The target was NGG1p interacting factor NIF3 from Bdellovibrionota, in a sequence that may represent one domain of the protein. The binder was a 90-residue minibinder. Every complex described here was a computed model, and every statement about binding was a prediction read from such models, not a measurement.

Target sequence: MKKIVFFVPIDHSEAVKEAVFKAGAGKIGHYDQCCFETLGTGQFRPLEGSSAFLGLVGEVEKVEEMRVEMVCENNLIGSVIDALKIAHPYETPAYEVYSLEEY

Starting design: NVEKLPREEIERRLGRIRARLAEVFAGNGIDPEKIREALAEFRETFRNRPILASVVIAVFVAENRSKLSAESREKIDALMNEFKVLRAAL

Structure prediction before any mutation:
């Protein structure tokens, strides 16, 4: 079992959730579309060569983001990451994957 | 800061992205009718709900992942990054 955590601007969170759910993430027993999300403030400073037109090179930007987490079967994590990368508004989405212990 | 583009230029560039996606999908043996359906939905979703358009491609890739080589998935990612720039110019 894997846990995936990703960070996404608020106005894209529902689209990215839909993509990863359809790739098979967020299934627990007889429930699907299972996740937990937290509103927060993401921060970054664009450097020379960024493809995003959000903000100015050399200036810190702050954006409201959702931290979204869900579980995923080991054999589906590759498909889930592919879906995340395609659907996410950023070229390089922030995400983390954890292996979960069984108890 | 994203420069806006005329609608005609956006449609022309979207057409090129869709054509490149079709080539990648066809090169991996995906059914041509399913490719046409997915890319038509992609265009229609872009017209009506641009934020959701990339979900159409994300789902189609997930449904066909076993047919897609690692190289092809990288090409799709690059094309979708081009699309994200285009969408931001809307």
């Amino acid at each position: 079992m894997k846990k995936i955590v990703f960070f996404v601007p608020i106005d894209h969170s529902e689209a990215v959730k839909e993509a990863v759910f359809k790739a098979g993430a967020g299934k627990i027993g007889h429930y699907d579309q299972c996740c937990f999300e937290t509103l927060g403030t993401g921060q970054f400073r664009p450097l020379e060569g960024s493809s995003a037109f959000l903000g100015l090179v050399g200036e810190v930007e702050k954006v409201e983001e959702m931290r979204v987490e869900m579980v995923c079967e080991n054999n589906l994590i590759g498909s889930v990451i592919d879906a995340l990368k395609i659907a996410h508004p950023y070229e390089t989405p922030a995400y983390e994957v954890y292996s979960l212990e069984e108890y | 800061n994203v420069e806006k583009l005329p609608r005609e230029e956006i449609e022309r560039r979207l057409g090129r992205i869709r054509a490149r996606l079709a080539e990648v999908f066809a090169g991996n043996g995906i059914d041509p009718e399913k490719i046409r359906e997915a890319l038509a939905e992609f265009r229609e979703t872009f017209r009506n709900r641009p934020i959701l358009a990339s979900v159409v491609i994300a789902v189609f890739v997930a449904e066909n992942r076993s047919k897609l080589s690692a190289e092809s998935r990288e090409k799709i990612d690059a094309l979708m990054n081009e699309f994200k720039v285009l969408r931001a110019a809307l």

In the starting model, the binder's helices 3 and 4 covered two target helices and nearby loops. Along helix 3, binder Leu52 and Val55 met target Ala15, with Val55 also reaching Glu18 and Ala19. Val59 lay on Lys22 and Ala62 on Ala23, while Ile57, Ala58 and Val61 gathered around Ile86. Binder Ile51 touched His12, and the side chain of Ser54 hydrogen-bonded to the backbone of Ala87. Arg65 and Arg73 both formed salt bridges with target Asp82. On helix 4, Met80 met Ile86, Asn81 met Glu91, and the Lys84 side chain hydrogen-bonded to the backbone of Lys85, Ile86 and His88. Val2, in a loop, rested on Phe53. This was the first working design.

## L52F

The first variant carried the single substitution L52F, and it ranked far lower than the starting design. Leu52 had sat against target Ala15 from helix 3; with Phe52 the model gave no reliable placement of the binder, so no new contacts can be described. The larger aromatic ring may have been hard to accommodate in this sequence. The starting design was retained.

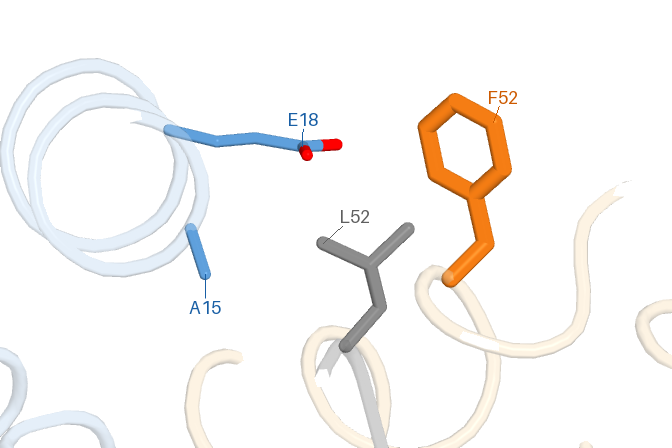
L52F near target Ala15 and Glu18, with the old side chain gray, the new one orange and the target blue, and the variant laid onto the earlier design's pose. Throughout, dashed lines are the polar contacts of just the one model drawn; the text counts only contacts that most of the models share.

## R16P, I51K, L52F and S54T

This variant combined R16P, I51K, L52F and S54T, and together they were predicted to improve binding. Lys51 kept the contact with target His12 and added a salt bridge with Asp11, a pairing of opposite charges that may have contributed. Phe52 now lay against Glu14, Ala15 and Glu18, a wider contact than Leu52 had made. Thr54 retained the side-chain hydrogen bond to the Ala87 backbone and also touched that residue. Position 16, on helix 1, had no steady target contact before or after. The four changes were not separated, so none can be credited alone, but Phe52 was evidently tolerable in this company. All four were carried forward.

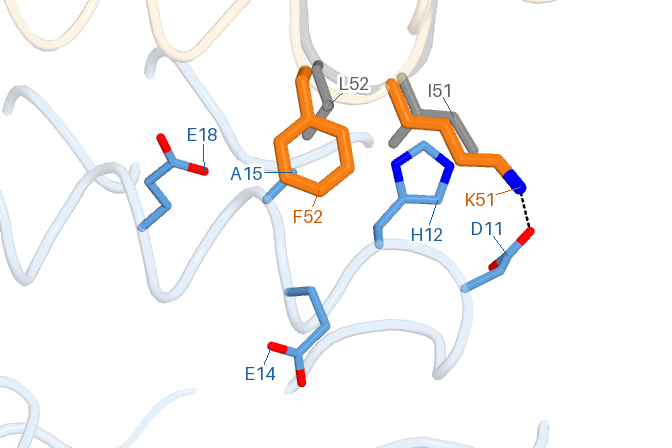
I51K and L52F beside target Asp11, His12, Glu14, Ala15 and Glu18.

## N1G

For N1G, the calculation showed essentially no difference from the working design. Neither Asn1 nor Gly1, in the binder's N-terminal loop, had a steady contact with the target, which probably accounts for the result. Asn1 was kept.

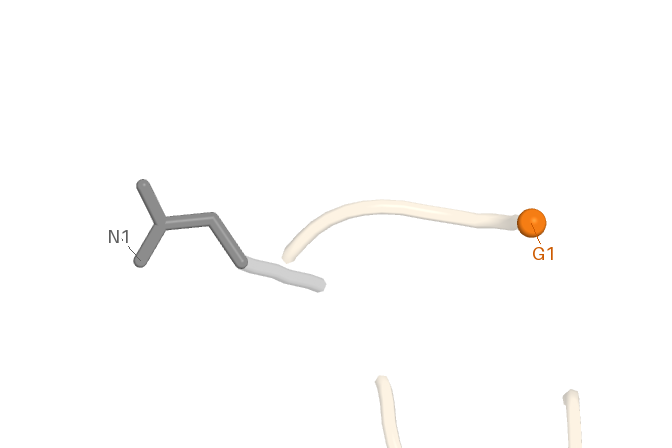
N1G at the binder's N-terminus, with the old binder laid onto the new pose and no target residue close enough to be drawn.

## N81R

The substitution N81R was predicted to impair binding. Arg81 stayed against target Glu91, as Asn81 had, yet no salt bridge appeared in the model despite the opposite charges. Nearby, Lys84 lost its contact with His88, which may be part of the cost, though the contacts do not fully explain the drop. The working design stayed as it was.

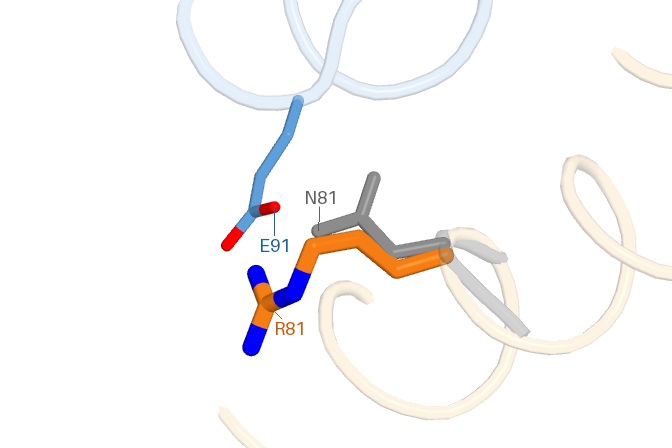
N81R beside target Glu91.

## F52H, A62R, N81Y and K84L

With F52H, A62R, N81Y and K84L made together, the variant was strongly disfavored by the calculation. In the working design, Phe52 covered Glu14, Ala15 and Glu18; Ala62 sat on Ala23; Asn81 met Glu91; and Lys84 touched His88 and Pro89 while hydrogen-bonding to the backbone of Lys85, Ile86 and His88. The variant had no dependable modelled pose, so the fate of these contacts is unknown. One plausible factor is that leucine's side chain cannot form the hydrogen bonds made by Lys84, but the four effects cannot be separated. None was kept.

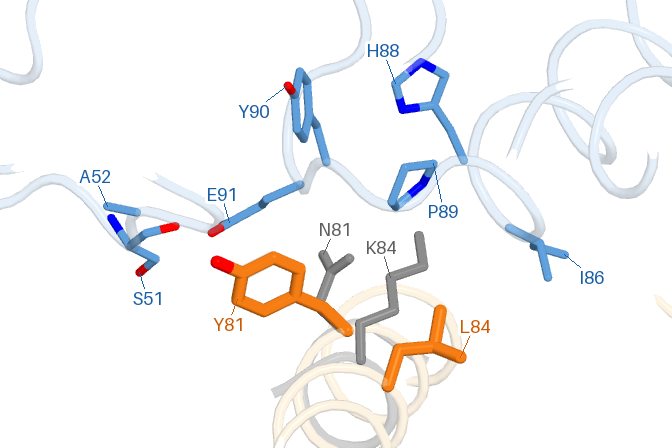
K84L and N81Y near target Ser51, Ala52, Ile86, His88, Pro89, Tyr90 and Glu91, with the variant laid onto the earlier design's pose.

## D77F

The single substitution D77F ranked higher than the working design. Asp77, on helix 4, had made only slight contact with target Lys85 and Ile86; Phe77 lay firmly against both and also reached Asp82. A nonpolar side chain probably suits the surface around Ile86 better than a charged one. The hydrogen bond from Thr54 to the Ala87 backbone disappeared from the model, evidently without cancelling the predicted gain. D77F joined the working design.

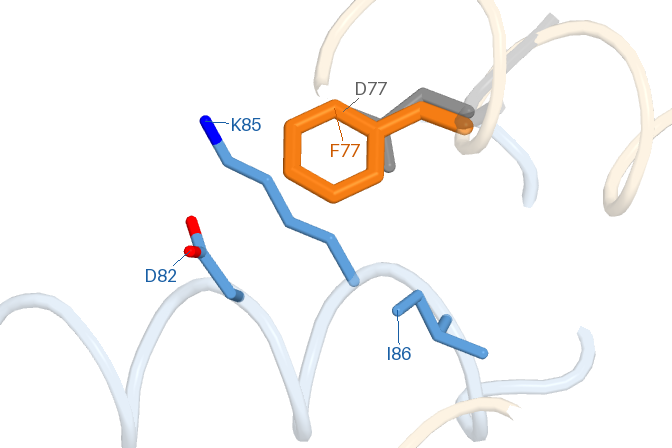
D77F beside target Asp82, Lys85 and Ile86.

## M80I

M80I left the predicted binding about level with that of the working design. Both Met80 and Ile80 rested on target Ile86 from helix 4, and one nonpolar side chain seems to have served as well as the other. Thr54 lost its contact with Ala87, with no evident effect on the ranking. Met80 was retained.

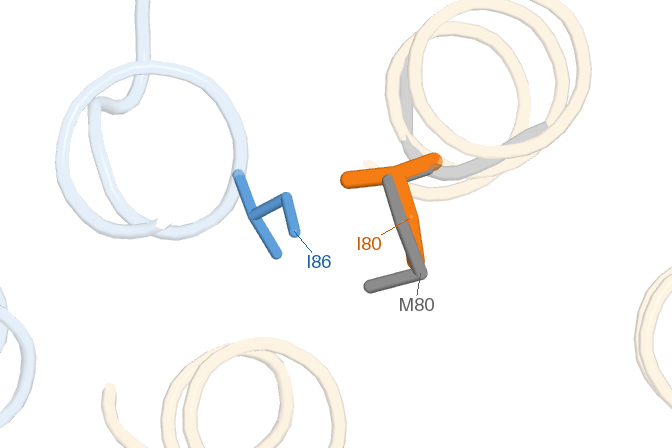
M80I against target Ile86.

## K51I, T54N, R65S and M80Q

The combination of K51I, T54N, R65S and M80Q was much less likely to bind, by the model. Ile51 still touched target His12 but lost Asp11 and its salt bridge. Asn54 kept Ala87 but not Ile86. Ser65 hydrogen-bonded to Ser79, whereas Arg65 had lain on Gly78 and Ser79 and formed a salt bridge with Asp82. Gln80 remained on Ile86. Losing two charge pairings is a likely contributor, although the individual shares are unknown. The working design was unchanged.

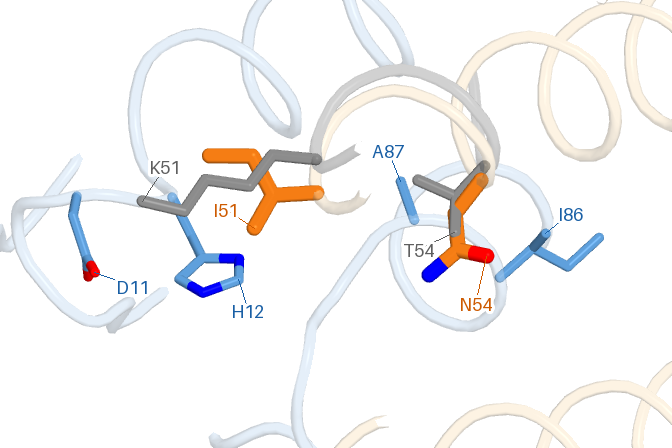
K51I and T54N near target Asp11, His12, Ile86 and Ala87.

## T54S, A62P, N81T and R87P

Here T54S, A62P, N81T and R87P were introduced together, and the result was computed to be highly unfavorable. Thr54 had touched target Ile86 and Ala87, Ala62 had met Ala23, Asn81 had met Glu91, and Arg87 had made only marginal contact with His12 and Pro89. No trustworthy pose emerged for the variant. Proline generally disrupts helices, and two were placed in helices 3 and 4, so damage to the binder's own fold is a reasonable suspicion. The set was dropped.

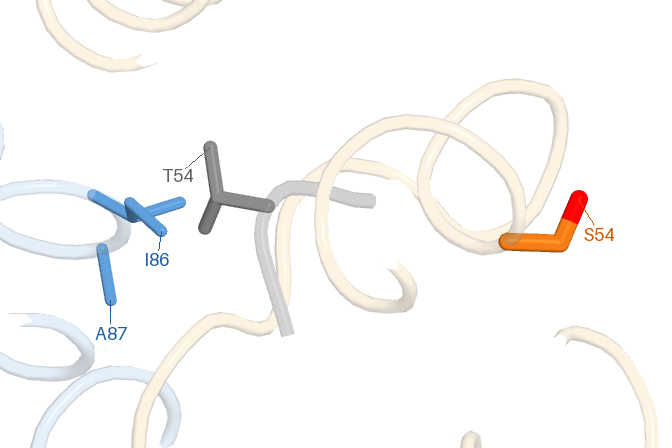
T54S near target Ile86 and Ala87, with the variant laid onto the earlier design's pose.

## N1G, R49A, K51I and A88R

N1G returned alongside R49A, K51I and A88R, and this variant ranked far below the working design. Arg88 gained a contact with target Phe53 and a side-chain hydrogen bond to the Pro89 backbone. Against that, Ile51 touched His12 and Ala15 but lost the salt bridge with Asp11, and Phe52 lost Glu14, Ala15 and Glu18. Position 49 had no steady contact either way. The new contacts may not have offset those lost around positions 51 and 52, but no single substitution can be blamed. Nothing was carried forward.

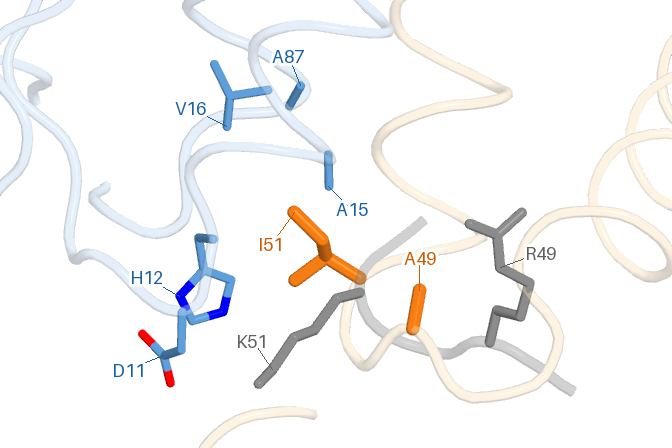
K51I and R49A near target Asp11, His12, Ala15, Val16 and Ala87.

## I57T

I57T, made alone, was predicted to impair binding. Both Ile57 and Thr57 contacted target Ile86 from helix 3, so the listed contact was the same. The likely difference lies in its quality: threonine is smaller and more polar, and offers less nonpolar surface to Ile86. Ile57 was kept.

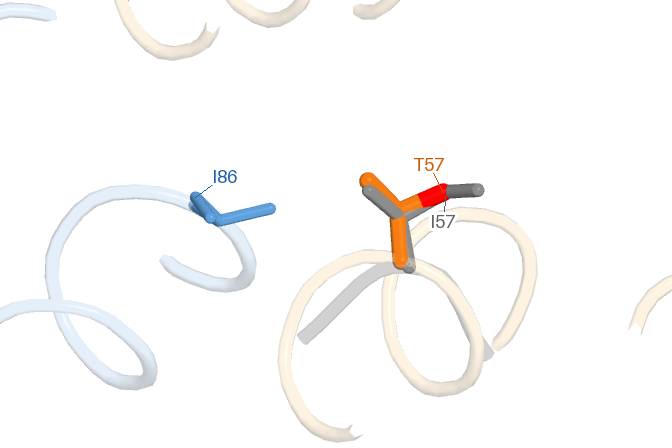
I57T against target Ile86.

## R65L

The calculation strongly disfavored R65L. Arg65 had lain against target Gly78 and Ser79 and formed a salt bridge with Asp82; Leu65 kept only Ser79. Thr54 regained its hydrogen bond to the Ala87 backbone, but that did not rescue the ranking. Since this was the only substitution, the loss can be assigned to position 65, probably because leucine has no charge to pair with Asp82. Arg65 stayed.

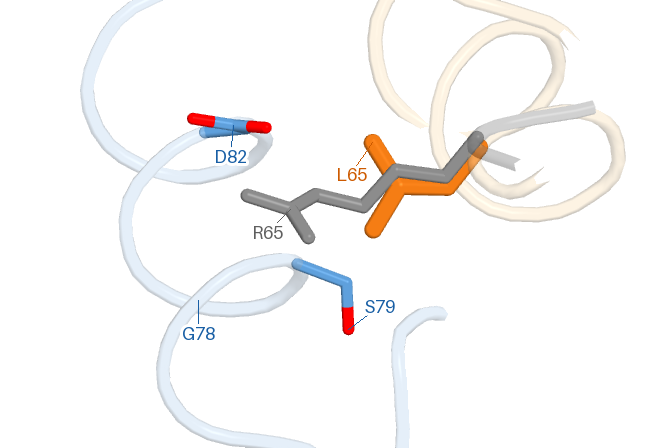
R65L near target Gly78, Ser79 and Asp82.

## A58E, F77Y, N81Y and K84Q

A58E, F77Y, N81Y and K84Q together gave a variant far less likely to bind, by the model. Ala58 had sat on target Ala83 and Ile86, Phe77 on Asp82, Lys85 and Ile86, Asn81 on Glu91, and Lys84 on His88 and Pro89 with its backbone hydrogen bonds. No reliable pose replaced them. A large, charged glutamate in place of Ala58 may fit poorly beside Ala83 and Ile86, but its effect was not isolated. The working design was left alone.

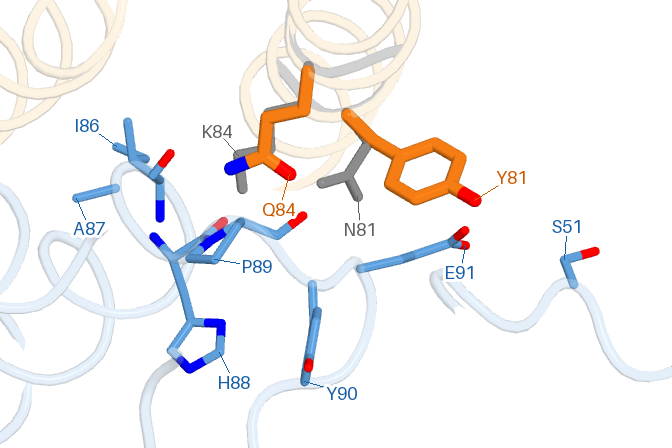
K84Q and N81Y near target Ser51, Ile86, Ala87, His88, Pro89, Tyr90 and Glu91, with the variant laid onto the earlier design's pose.

## F52W, V55R, A62K and K84Y

The set F52W, V55R, A62K and K84Y was computed to be very unfavorable. It altered three helix 3 positions facing one target helix: Phe52 on Glu14, Ala15 and Glu18; Val55 on Ala15, Glu18 and Ala19; and Ala62 on Ala23. It also replaced Lys84, with its hydrogen bonds to the target backbone. The variant's pose could not be modelled with confidence. Added bulk and charge beside the small target alanines may have been a problem, though the changes were not separated. All four were set aside.

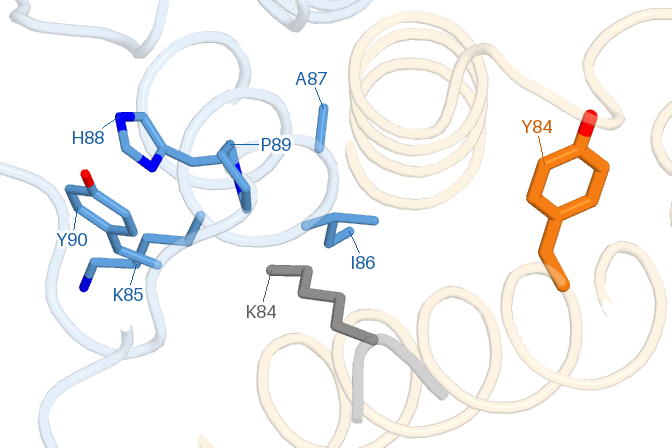
K84Y near target Lys85, Ile86, Ala87, His88, Pro89 and Tyr90, with the variant laid onto the earlier design's pose.

## N1G, tested alone again

N1G was repeated on the working design that now contained Phe77, and its predicted binding was again practically unchanged. Asn1 made a faint contact with target Phe53, and Gly1 made none. So slight a contact probably contributed little. Asn1 remained.

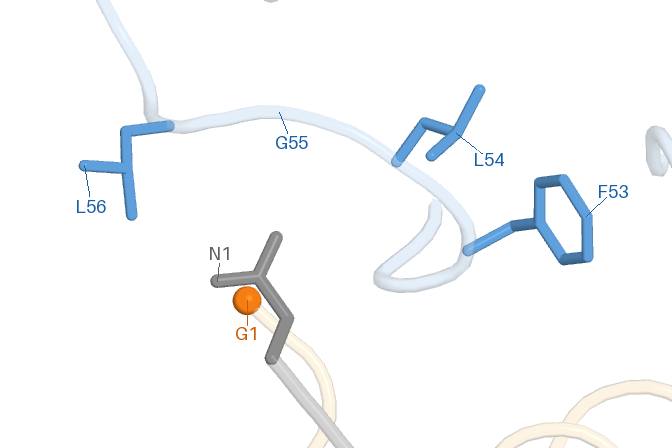
N1G near target Phe53, Leu54, Gly55 and Leu56.

## F77L

F77L ranked about even with the working design. Leu77 kept target Lys85 and Ile86 but lost Asp82, while Thr54 regained its hydrogen bond to the Ala87 backbone. Leucine is nonpolar but not aromatic, so the position probably needs a nonpolar side chain more than a ring. Phe77 was retained.

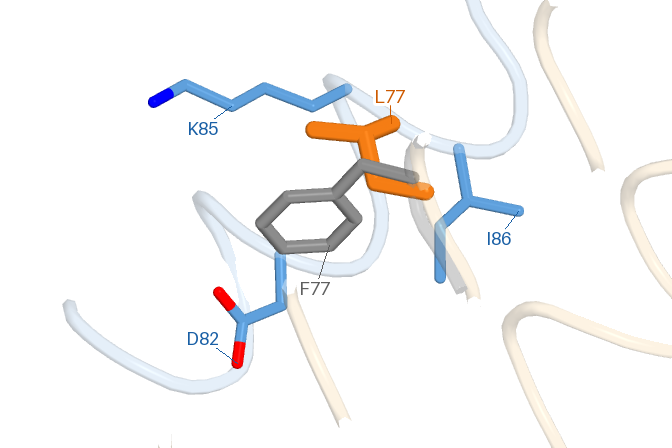
F77L beside target Asp82, Lys85 and Ile86.

## The final design

The best design overall was the one carrying R16P, I51K, L52F, S54T and D77F. It ranked far higher than the starting design in predicted binding, and its interface was modelled with confidence.

Final design: NVEKLPREEIERRLGPIRARLAEVFAGNGIDPEKIREALAEFRETFRNRPKFATVVIAVFVAENRSKLSAESREKIFALMNEFKVLRAAL

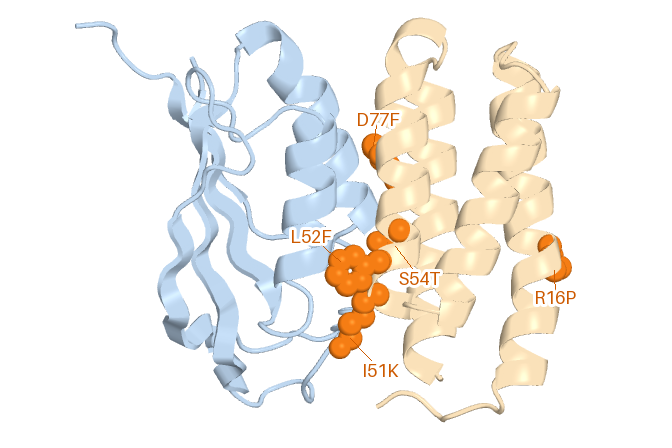
The whole final complex, with the target pale blue, the binder pale orange and the side chains that differ from the start shown as orange spheres.

## What this target wants from a binder

The predictions favor a binder that joins nonpolar contacts around target Ile86 to positive charges facing Asp82 and Asp11. The clearest single requirement was Arg65, which met Asp82; replacing it with leucine was costly on its own. Around Ile86, position 57 favored isoleucine over threonine. Position 77 favored phenylalanine over aspartate, with leucine about as good, and position 80 accepted methionine or isoleucine.

Other preferences are less certain. Lys51 and Phe52 arrived together in a favorable set, but L52F alone had fared badly in the starting sequence. Both variants that returned position 51 to isoleucine ranked far lower, always with other changes present. Lys84 appears valuable for its hydrogen bonds to the target backbone, yet its replacements were tested only in groups. The same caution applies to keeping Val55, Ala58 and Ala62 small and nonpolar beside the target's alanines.

At position 81, asparagine was favored over arginine, so an opposite charge near Glu91 was no guarantee of a gain. The hydrogen bond from Thr54 came and went without tracking the rankings. Position 1 appeared free to vary. The predictions give reason to avoid losing the charge at position 65 or weakening the nonpolar contacts with Ile86, and to be wary of proline within the helices that form the interface.